# Tuning a minibinder against a bacterial nucleotidyltransferase domain-containing protein

Target sequence: MDKRTILNIAQKYINIVSEKYIIEKAFLFGSFAKRKEKKHSDIDIAIVLMNISDFFKVQLDLMKLRRRVDLRIEPHLFSIEDFNETNPLASKIMKTGVELKIKSTTAQQSA

Starting binder, 83 residues: MTREEIKEYGAGILKVFAFRMNNPKEPALKTLETNQERFVKVFGGDEKEMKRLFKELAAEAIEFIPNPEVREKFRKALKELKN

Modelled complex:
Amino acid sequence: MDKRTILNIAQKYINIVSEKYIIEKAFLFGSFAKRKEKKHSDIDIAIVLMNISDFFKVQLDLMKLRRRVDLRIEPHLFSIEDFNETNPLASKIMKTGVELKIKSTTAQQSA
Amino acid sequence: MTREEIKEYGAGILKVFAFRMNNPKEPALKTLETNQERFVKVFGGDEKEMKRLFKELAAEAIEFIPNPEVREKFRKALKELKN
């Protein structure tokens, strides 16, 4: 699957998520499909929210929403507090990830 | 939601959570207790069964915690966690 197709999948997913959540930032970052034993490559998407009152509920909802787009999507939920250089994963995403576009005109729910 | 779906989503949620546990702000046992209650609330069903399932899934997820000292604190705390 080419990079353009993966980017379109990720962007479609973020558009759907933005209908329910106020997203501060979102990134497509490198899938590290580490072993052939895995059935498919992950499409790793970081979703950064201002506030997260219930991590389990939001993360679960993000996992369910991939059904409307592509089951290879692996969402990674962050608060803005955790998305900084002191978090090794967040730091790598900021350095190597592709920032996704966030719709500013969509009606949204606070997380 | 089927039991298999609960196990799949539960394992996925706890794995993402474990990657974030490198520098916990609260004692490991309190963190486990809070998240066990949240797990039960989110997935519903029989409380005792869901608490036991949480412990089972948490045992596997803890192994993904990057910092070995933090990982060991969570292993010990999990043994103390009530079902």

The site centers on a helical stretch of the target, where Phe55, Phe56, Leu60 and Met63 form a hydrophobic patch bordered by charged residues such as Arg66, Arg67 and Asp82. The binder covers it with helix 1, supported by helix 2. All structures and binding effects here are a model's predictions, not measurements.

## Trial 1

Gly12Leu, Ile13Val, Leu14Arg and Phe17Leu alter the binder's helix 1. Gly12 grazes target Met63, while the other three cover target Phe55, Phe56, Gln59 and Leu60. Once these substitutions are made, the binder is predicted to grip far more loosely. No reliable pose emerges. Crowding at position 12 or charge at 14 could be responsible.

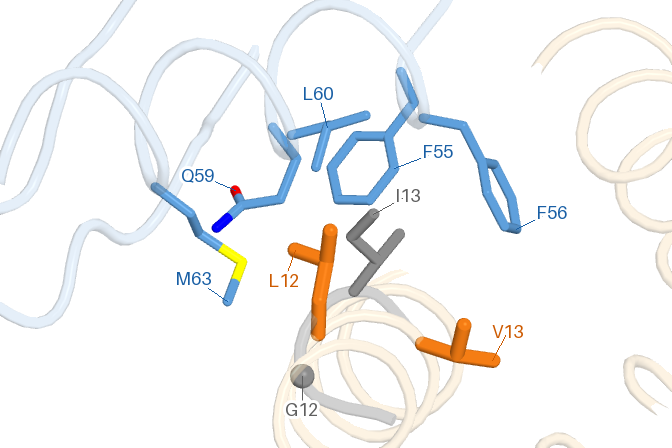
Ile13Val and Gly12Leu, overlaid on the earlier pose near target Phe56, Leu60 and Met63, with old side chains gray, new ones orange and target residues blue. Each close-up shows one of several predicted models, with close polar atoms joined by dashes; a bond that most other predictions lack is treated as absent in the text.

## Trial 2

Glu5Tyr and Phe17Met in helix 1 join Arg38Lys and Val42Ala in helix 2. Glu5 pairs with target Arg67, Phe17 rests on target Phe55, and the others make little contact. After these changes, predicted binding is looser. The pose is uncertain, but losing a salt bridge and a packing ring may matter.

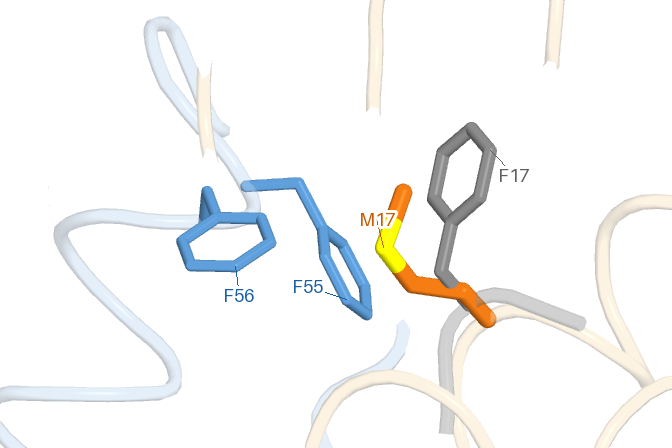
Phe17Met beside target Phe55 and Phe56.

## Trial 3

Leu14Tyr replaces a leucine lying against target Phe56. In summary, the prediction is a neutral change. Tyr14 keeps that contact, suggesting that an aromatic face can stand in for leucine. Salt bridges appear from binder Glu8 and Arg38 to target Arg67 and Asp54, but the working design keeps Leu14.

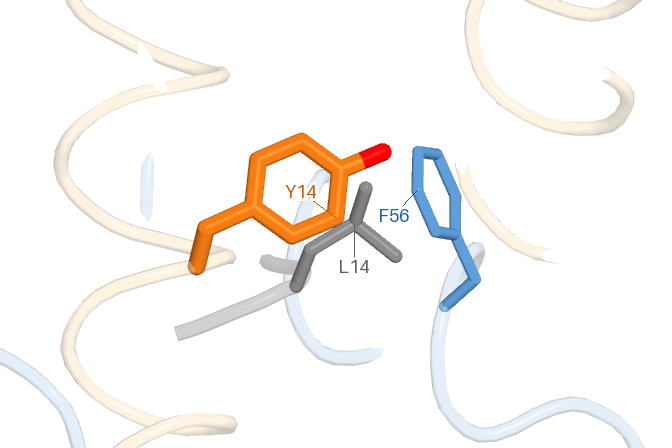
Leu14Tyr beside target Phe56.

## Trial 4

Leu14Glu puts an acid at the same contact with target Phe56. The short version: much worse predicted binding. The binder has no dependable placement, probably because a carboxylate is costly to strip of water beside a nonpolar ring.

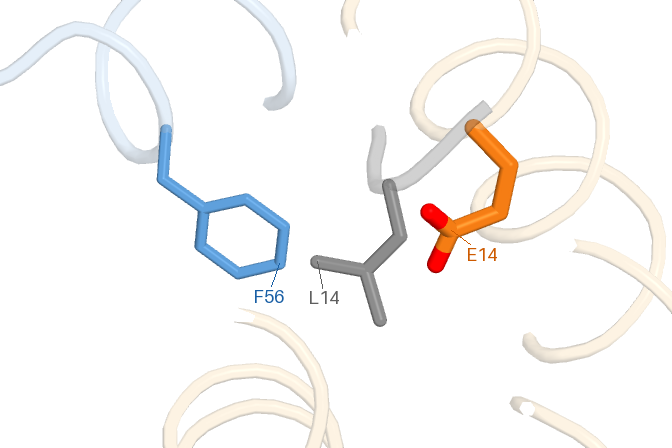
Leu14Glu next to target Phe56.

## Trial 5

Ile13His and Leu14Val change two neighbors of target Phe56, with Ile13 also reaching target Gln59 and Leu60. With both in place, the expected grip is far weaker than the working design's. The pose is unresolved. Histidine may be too polar here, or valine too short.

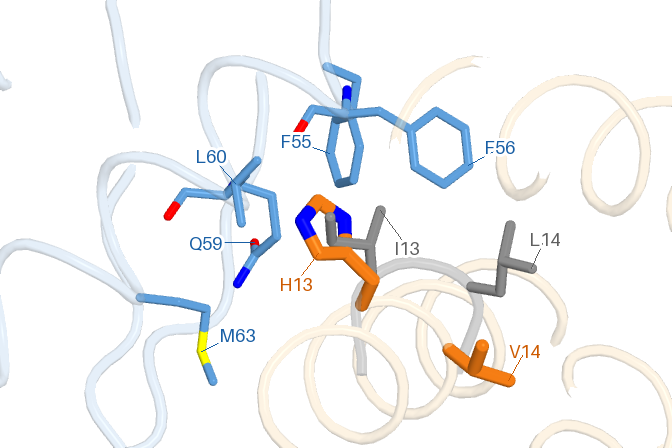
Ile13His and Leu14Val near target Phe56, Gln59 and Leu60.

## Trial 6

Ile13Phe, Phe17Asp, Arg20Leu and Arg38Gly come together. Ile13 and Phe17 cover the hydrophobic patch, Arg20 lies on target Phe55 and pairs with target Asp82, and Arg38 has no regular partner. Afterward, the modelled binder holds much more loosely. Its contacts are uncertain, though aspartate facing the patch is a plausible liability.

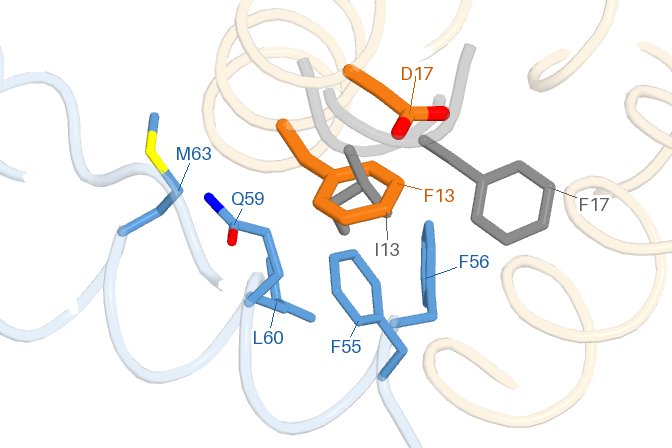
Ile13Phe and Phe17Asp near target Phe55, Phe56 and Leu60.

## Trial 7

Leu14Met, Val16Ile, Arg20His and Val42Ala span both helices. Leu14 meets target Phe56, Val16 target Phe55 and Gln59, and Arg20 target Phe55 and Asp82, while Val42 only skims the surface. The computed verdict is a setback.

Ile16 shifts to target His76. His20 touches target Phe55 and Phe78 and hydrogen-bonds to the target's Leu77 backbone, which may not repay the lost salt bridge.

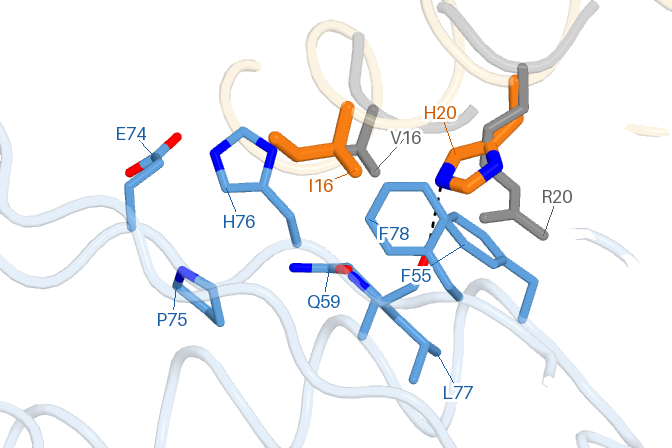
Val16Ile and Arg20His among target Phe55, His76, Leu77 and Phe78.

## Trial 8

Phe43Tyr adds a hydroxyl to a helix 2 ring resting on target Leu60. In short, predicted binding is far worse. No trustworthy pose remains. The hydroxyl may lack room or a hydrogen-bond partner, either at the interface or within the binder.

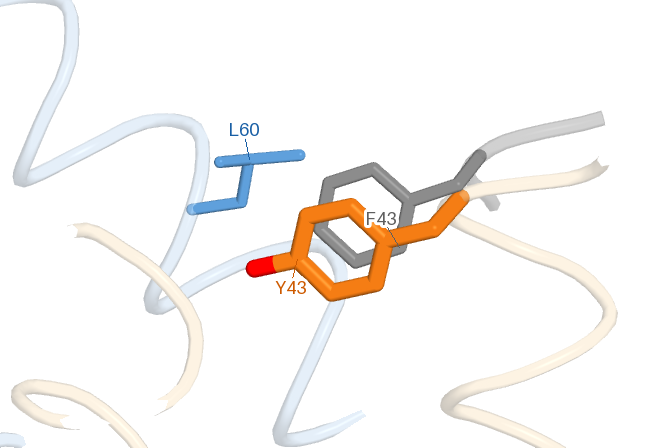
Phe43Tyr beside target Leu60.

## Trial 9

Arg38Gly removes a helix 2 side chain with no lasting target contact. Once it is gone, the binder is expected to grip about as tightly as before. Gly38 brushes target Phe56, and binder Lys15 and Lys25 pair with target Asp42 and Asp82. The arginine seems dispensable, although the working design retains it.

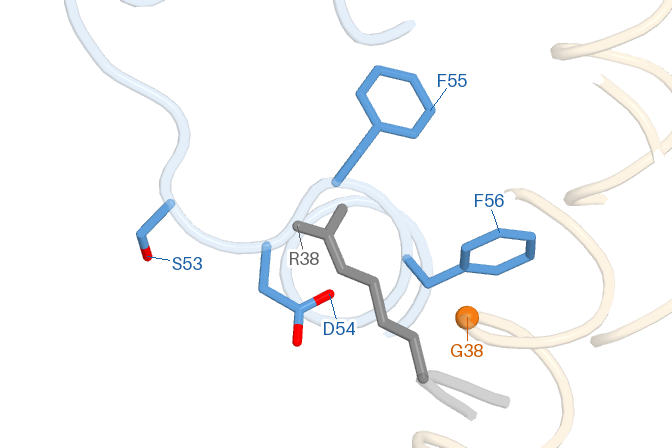
Arg38Gly near target Asp54 and Phe56.

## Trial 10

Val16His and Asn35Leu replace a valine touching target Phe55 and Gln59 and a helix 2 asparagine touching target Phe56. After the pair, modelled binding is looser. His16 keeps only target Phe55, Leu35 scarcely reaches target Phe56, and binder Leu14 loses that ring. The bulkier residues may disturb the fit.

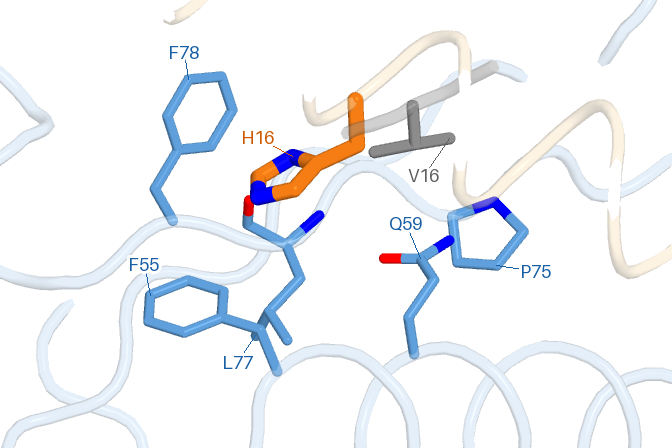
Val16His near target Phe55 and Gln59.

## Trial 11

Arg20Leu, Asn35His, Phe39Ile and Phe43Tyr are combined. Arg20 bridges to target Asp82, Asn35 and Phe39 meet target Phe56, and Phe43 meets target Leu60. Overall, this is a large predicted setback. The pose is unclear, and Phe43Tyr, damaging alone, could be enough to explain the loss.

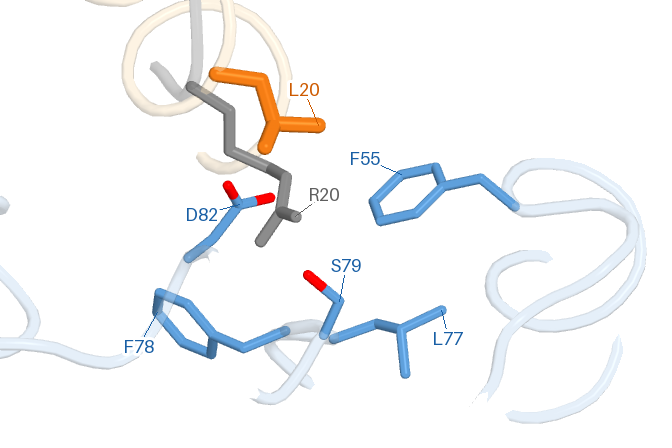
Arg20Leu near target Phe55 and Asp82.

## Trial 12

Ile13Val, Leu14Phe, Arg20Lys and Arg38Tyr change three residues touching the target's Phe55 or Phe56, plus the unengaged Arg38. The short version: much poorer computed binding. No reliable contacts explain it, though shortening Ile13 might leave a gap over the patch.

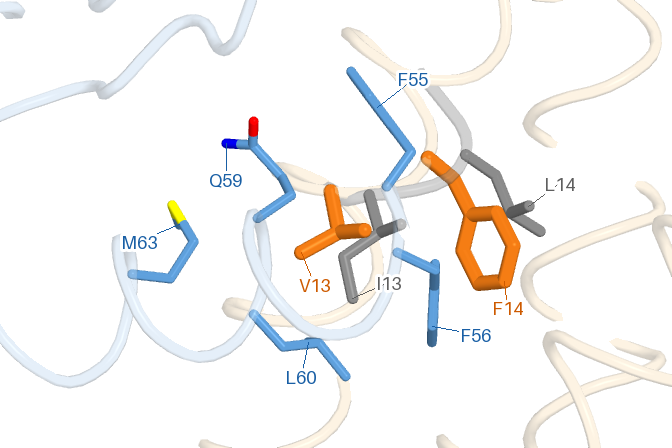
Ile13Val and Leu14Phe near target Phe56, Gln59 and Leu60.

## Trial 13

Ile13Leu, Leu14His, Phe17Thr and Arg38Lys alter the helix 1 trio covering target Phe55, Phe56 and Leu60, again alongside Arg38. With these made, the predicted grip is far looser. The binder finds no convincing position, perhaps because histidine and threonine offer less nonpolar surface.

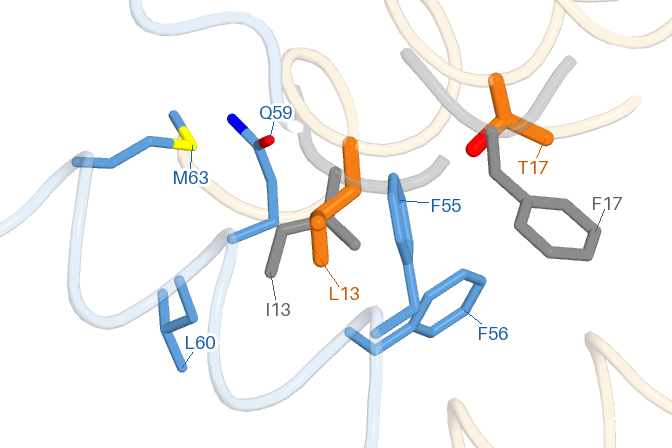
Ile13Leu and Phe17Thr near target Phe55, Phe56 and Leu60.

## Trial 14

Asn35Ala trims a polar helix 2 side chain lying against target Phe56. After this substitution, the binder is predicted to bind more tightly, and it becomes the working design.

Ala35 keeps the contact, and binder Val42 settles onto the same ring. That Val42 contact also appears in trials 3, 9 and 10 without a gain, so likelier explanations are alanine's preference for helices and the removal of an amide from a greasy surface.

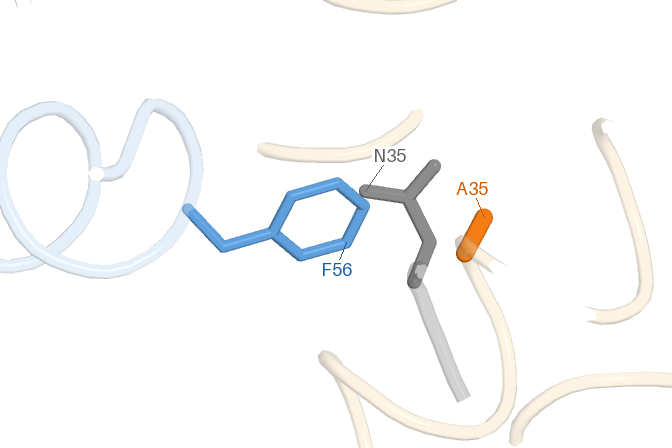
Asn35Ala beside target Phe56.

## Trial 15

Glu8Asn and Phe39Glu replace the helix 1 partner of target Arg66 and a helix 2 ring that now only grazes target Phe56. The modelled verdict is a major setback. No pose is dependable. Asparagine cannot keep the salt bridge, and glutamate may upset the binder's own packing.

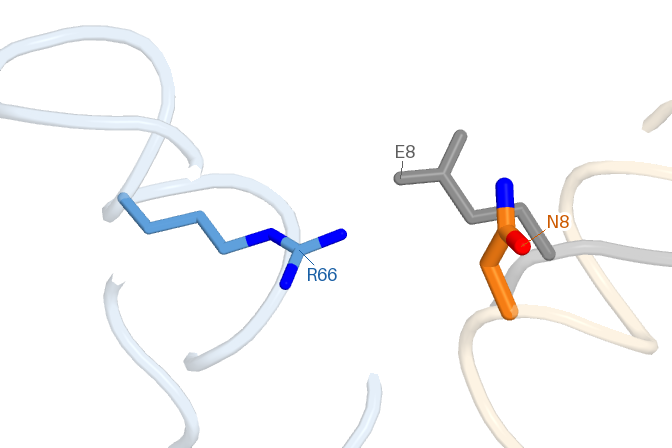
Glu8Asn beside target Arg66.

## Trial 16

Phe19Gln and Asn22Val sit late in helix 1 and in the following loop. Phe19 contacts target His76 and Leu89, and Asn22 contacts target Pro88. In brief, predicted binding is better, and both substitutions are carried forward.

Val22 rests on target Asn87 and Pro88, while Gln19 makes only light contact. Binder Arg20 trades its salt bridge for packing against target Phe78. Valine may suit the proline's nonpolar ring, but neither substitution is tested alone.

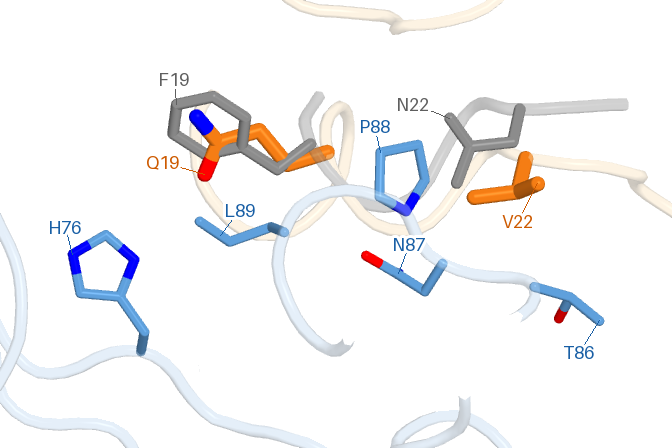
Asn22Val and Phe19Gln near target His76, Asn87, Pro88 and Leu89.

## Trial 17

Val16Arg, Met21Ile, Ala35Ser and Val42Leu come next. Val16 touches target Phe55, Gln59 and His76, Ala35 target Phe56, and Val42 target Phe56 and Lys57. Loop residue Met21 has no steady partner. Once all four are made, the expected grip is tighter, and they enter the working design.

Arg16 keeps valine's contacts and adds a salt bridge to target Glu74, while Leu42 extends to target Leu60. Ser35 and Ile21 make little or no contact. Binder Gln19 now hydrogen-bonds to target His76 and Asn87, and Arg20 regains target Asp82. Longer reach at positions 16 and 42 plausibly helps, though the credit cannot be divided.

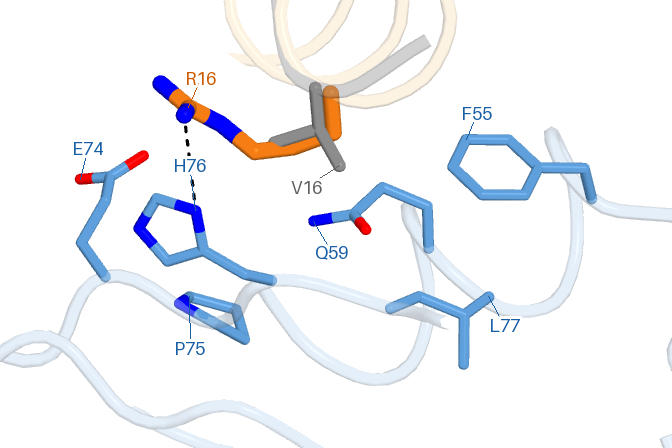
Val16Arg among target Phe55, Gln59, Glu74 and His76.

## Trial 18

Phe17Ile, Gln19Met, Arg20Met and Pro66Tyr replace a ring on target Phe55 and Phe56, the polar partners of target His76 and Asp82, and a loop contact with target Pro88. Afterward, predicted binding is about the same, so the working design stands.

Ile17 and Tyr66 preserve the old contacts, and Met19 keeps the backbone hydrogen bond to target Asn87. Met20 lies against target Phe78 and Asp82, so added packing may offset the lost polar bonds.

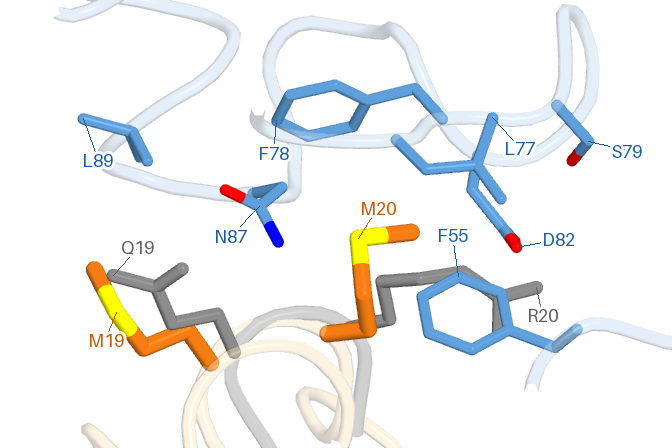
Arg20Met and Gln19Met near target Phe78, Asp82 and Asn87.

## What this target wants

The best design comes from trial 17 and is predicted to bind far better than the start. It carries Val16Arg, Phe19Gln, Met21Ile, Asn22Val, Asn35Ser and Val42Leu.

Final sequence: MTREEIKEYGAGILKRFAQRIVNPKEPALKTLETSQERFVKLFGGDEKEMKRLFKELAAEAIEFIPNPEVREKFRKALKELKN

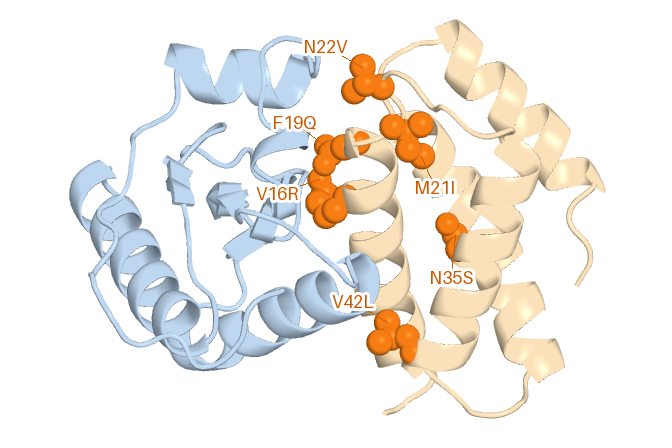
The final complex, with the target pale blue, the binder pale orange and side chains that differ from the start as orange spheres.

The predictions favor nonpolar cover for the target's Phe55, Phe56, Leu60 and Met63, supplied by binder Tyr9, Ile13, Leu14, Phe17 and Leu42. Position 14 also accepts tyrosine, and position 35 seems to prefer a small side chain.

Around that center, they favor complementary charges: binder Glu8, Arg16 and Arg20 facing target Arg66, Glu74 and Asp82, although the last pairing appears replaceable. Binder Gln19 and Val22 engage the target's His76 and Asn87 through hydrogen bonds and compact packing.

The clearest things to avoid are glutamate at binder position 14 and tyrosine at 43, each predicted to be very harmful alone. Replacing Ile13 or Phe39, or putting a small polar residue at 17, also looks risky, though that evidence comes only from combined substitutions.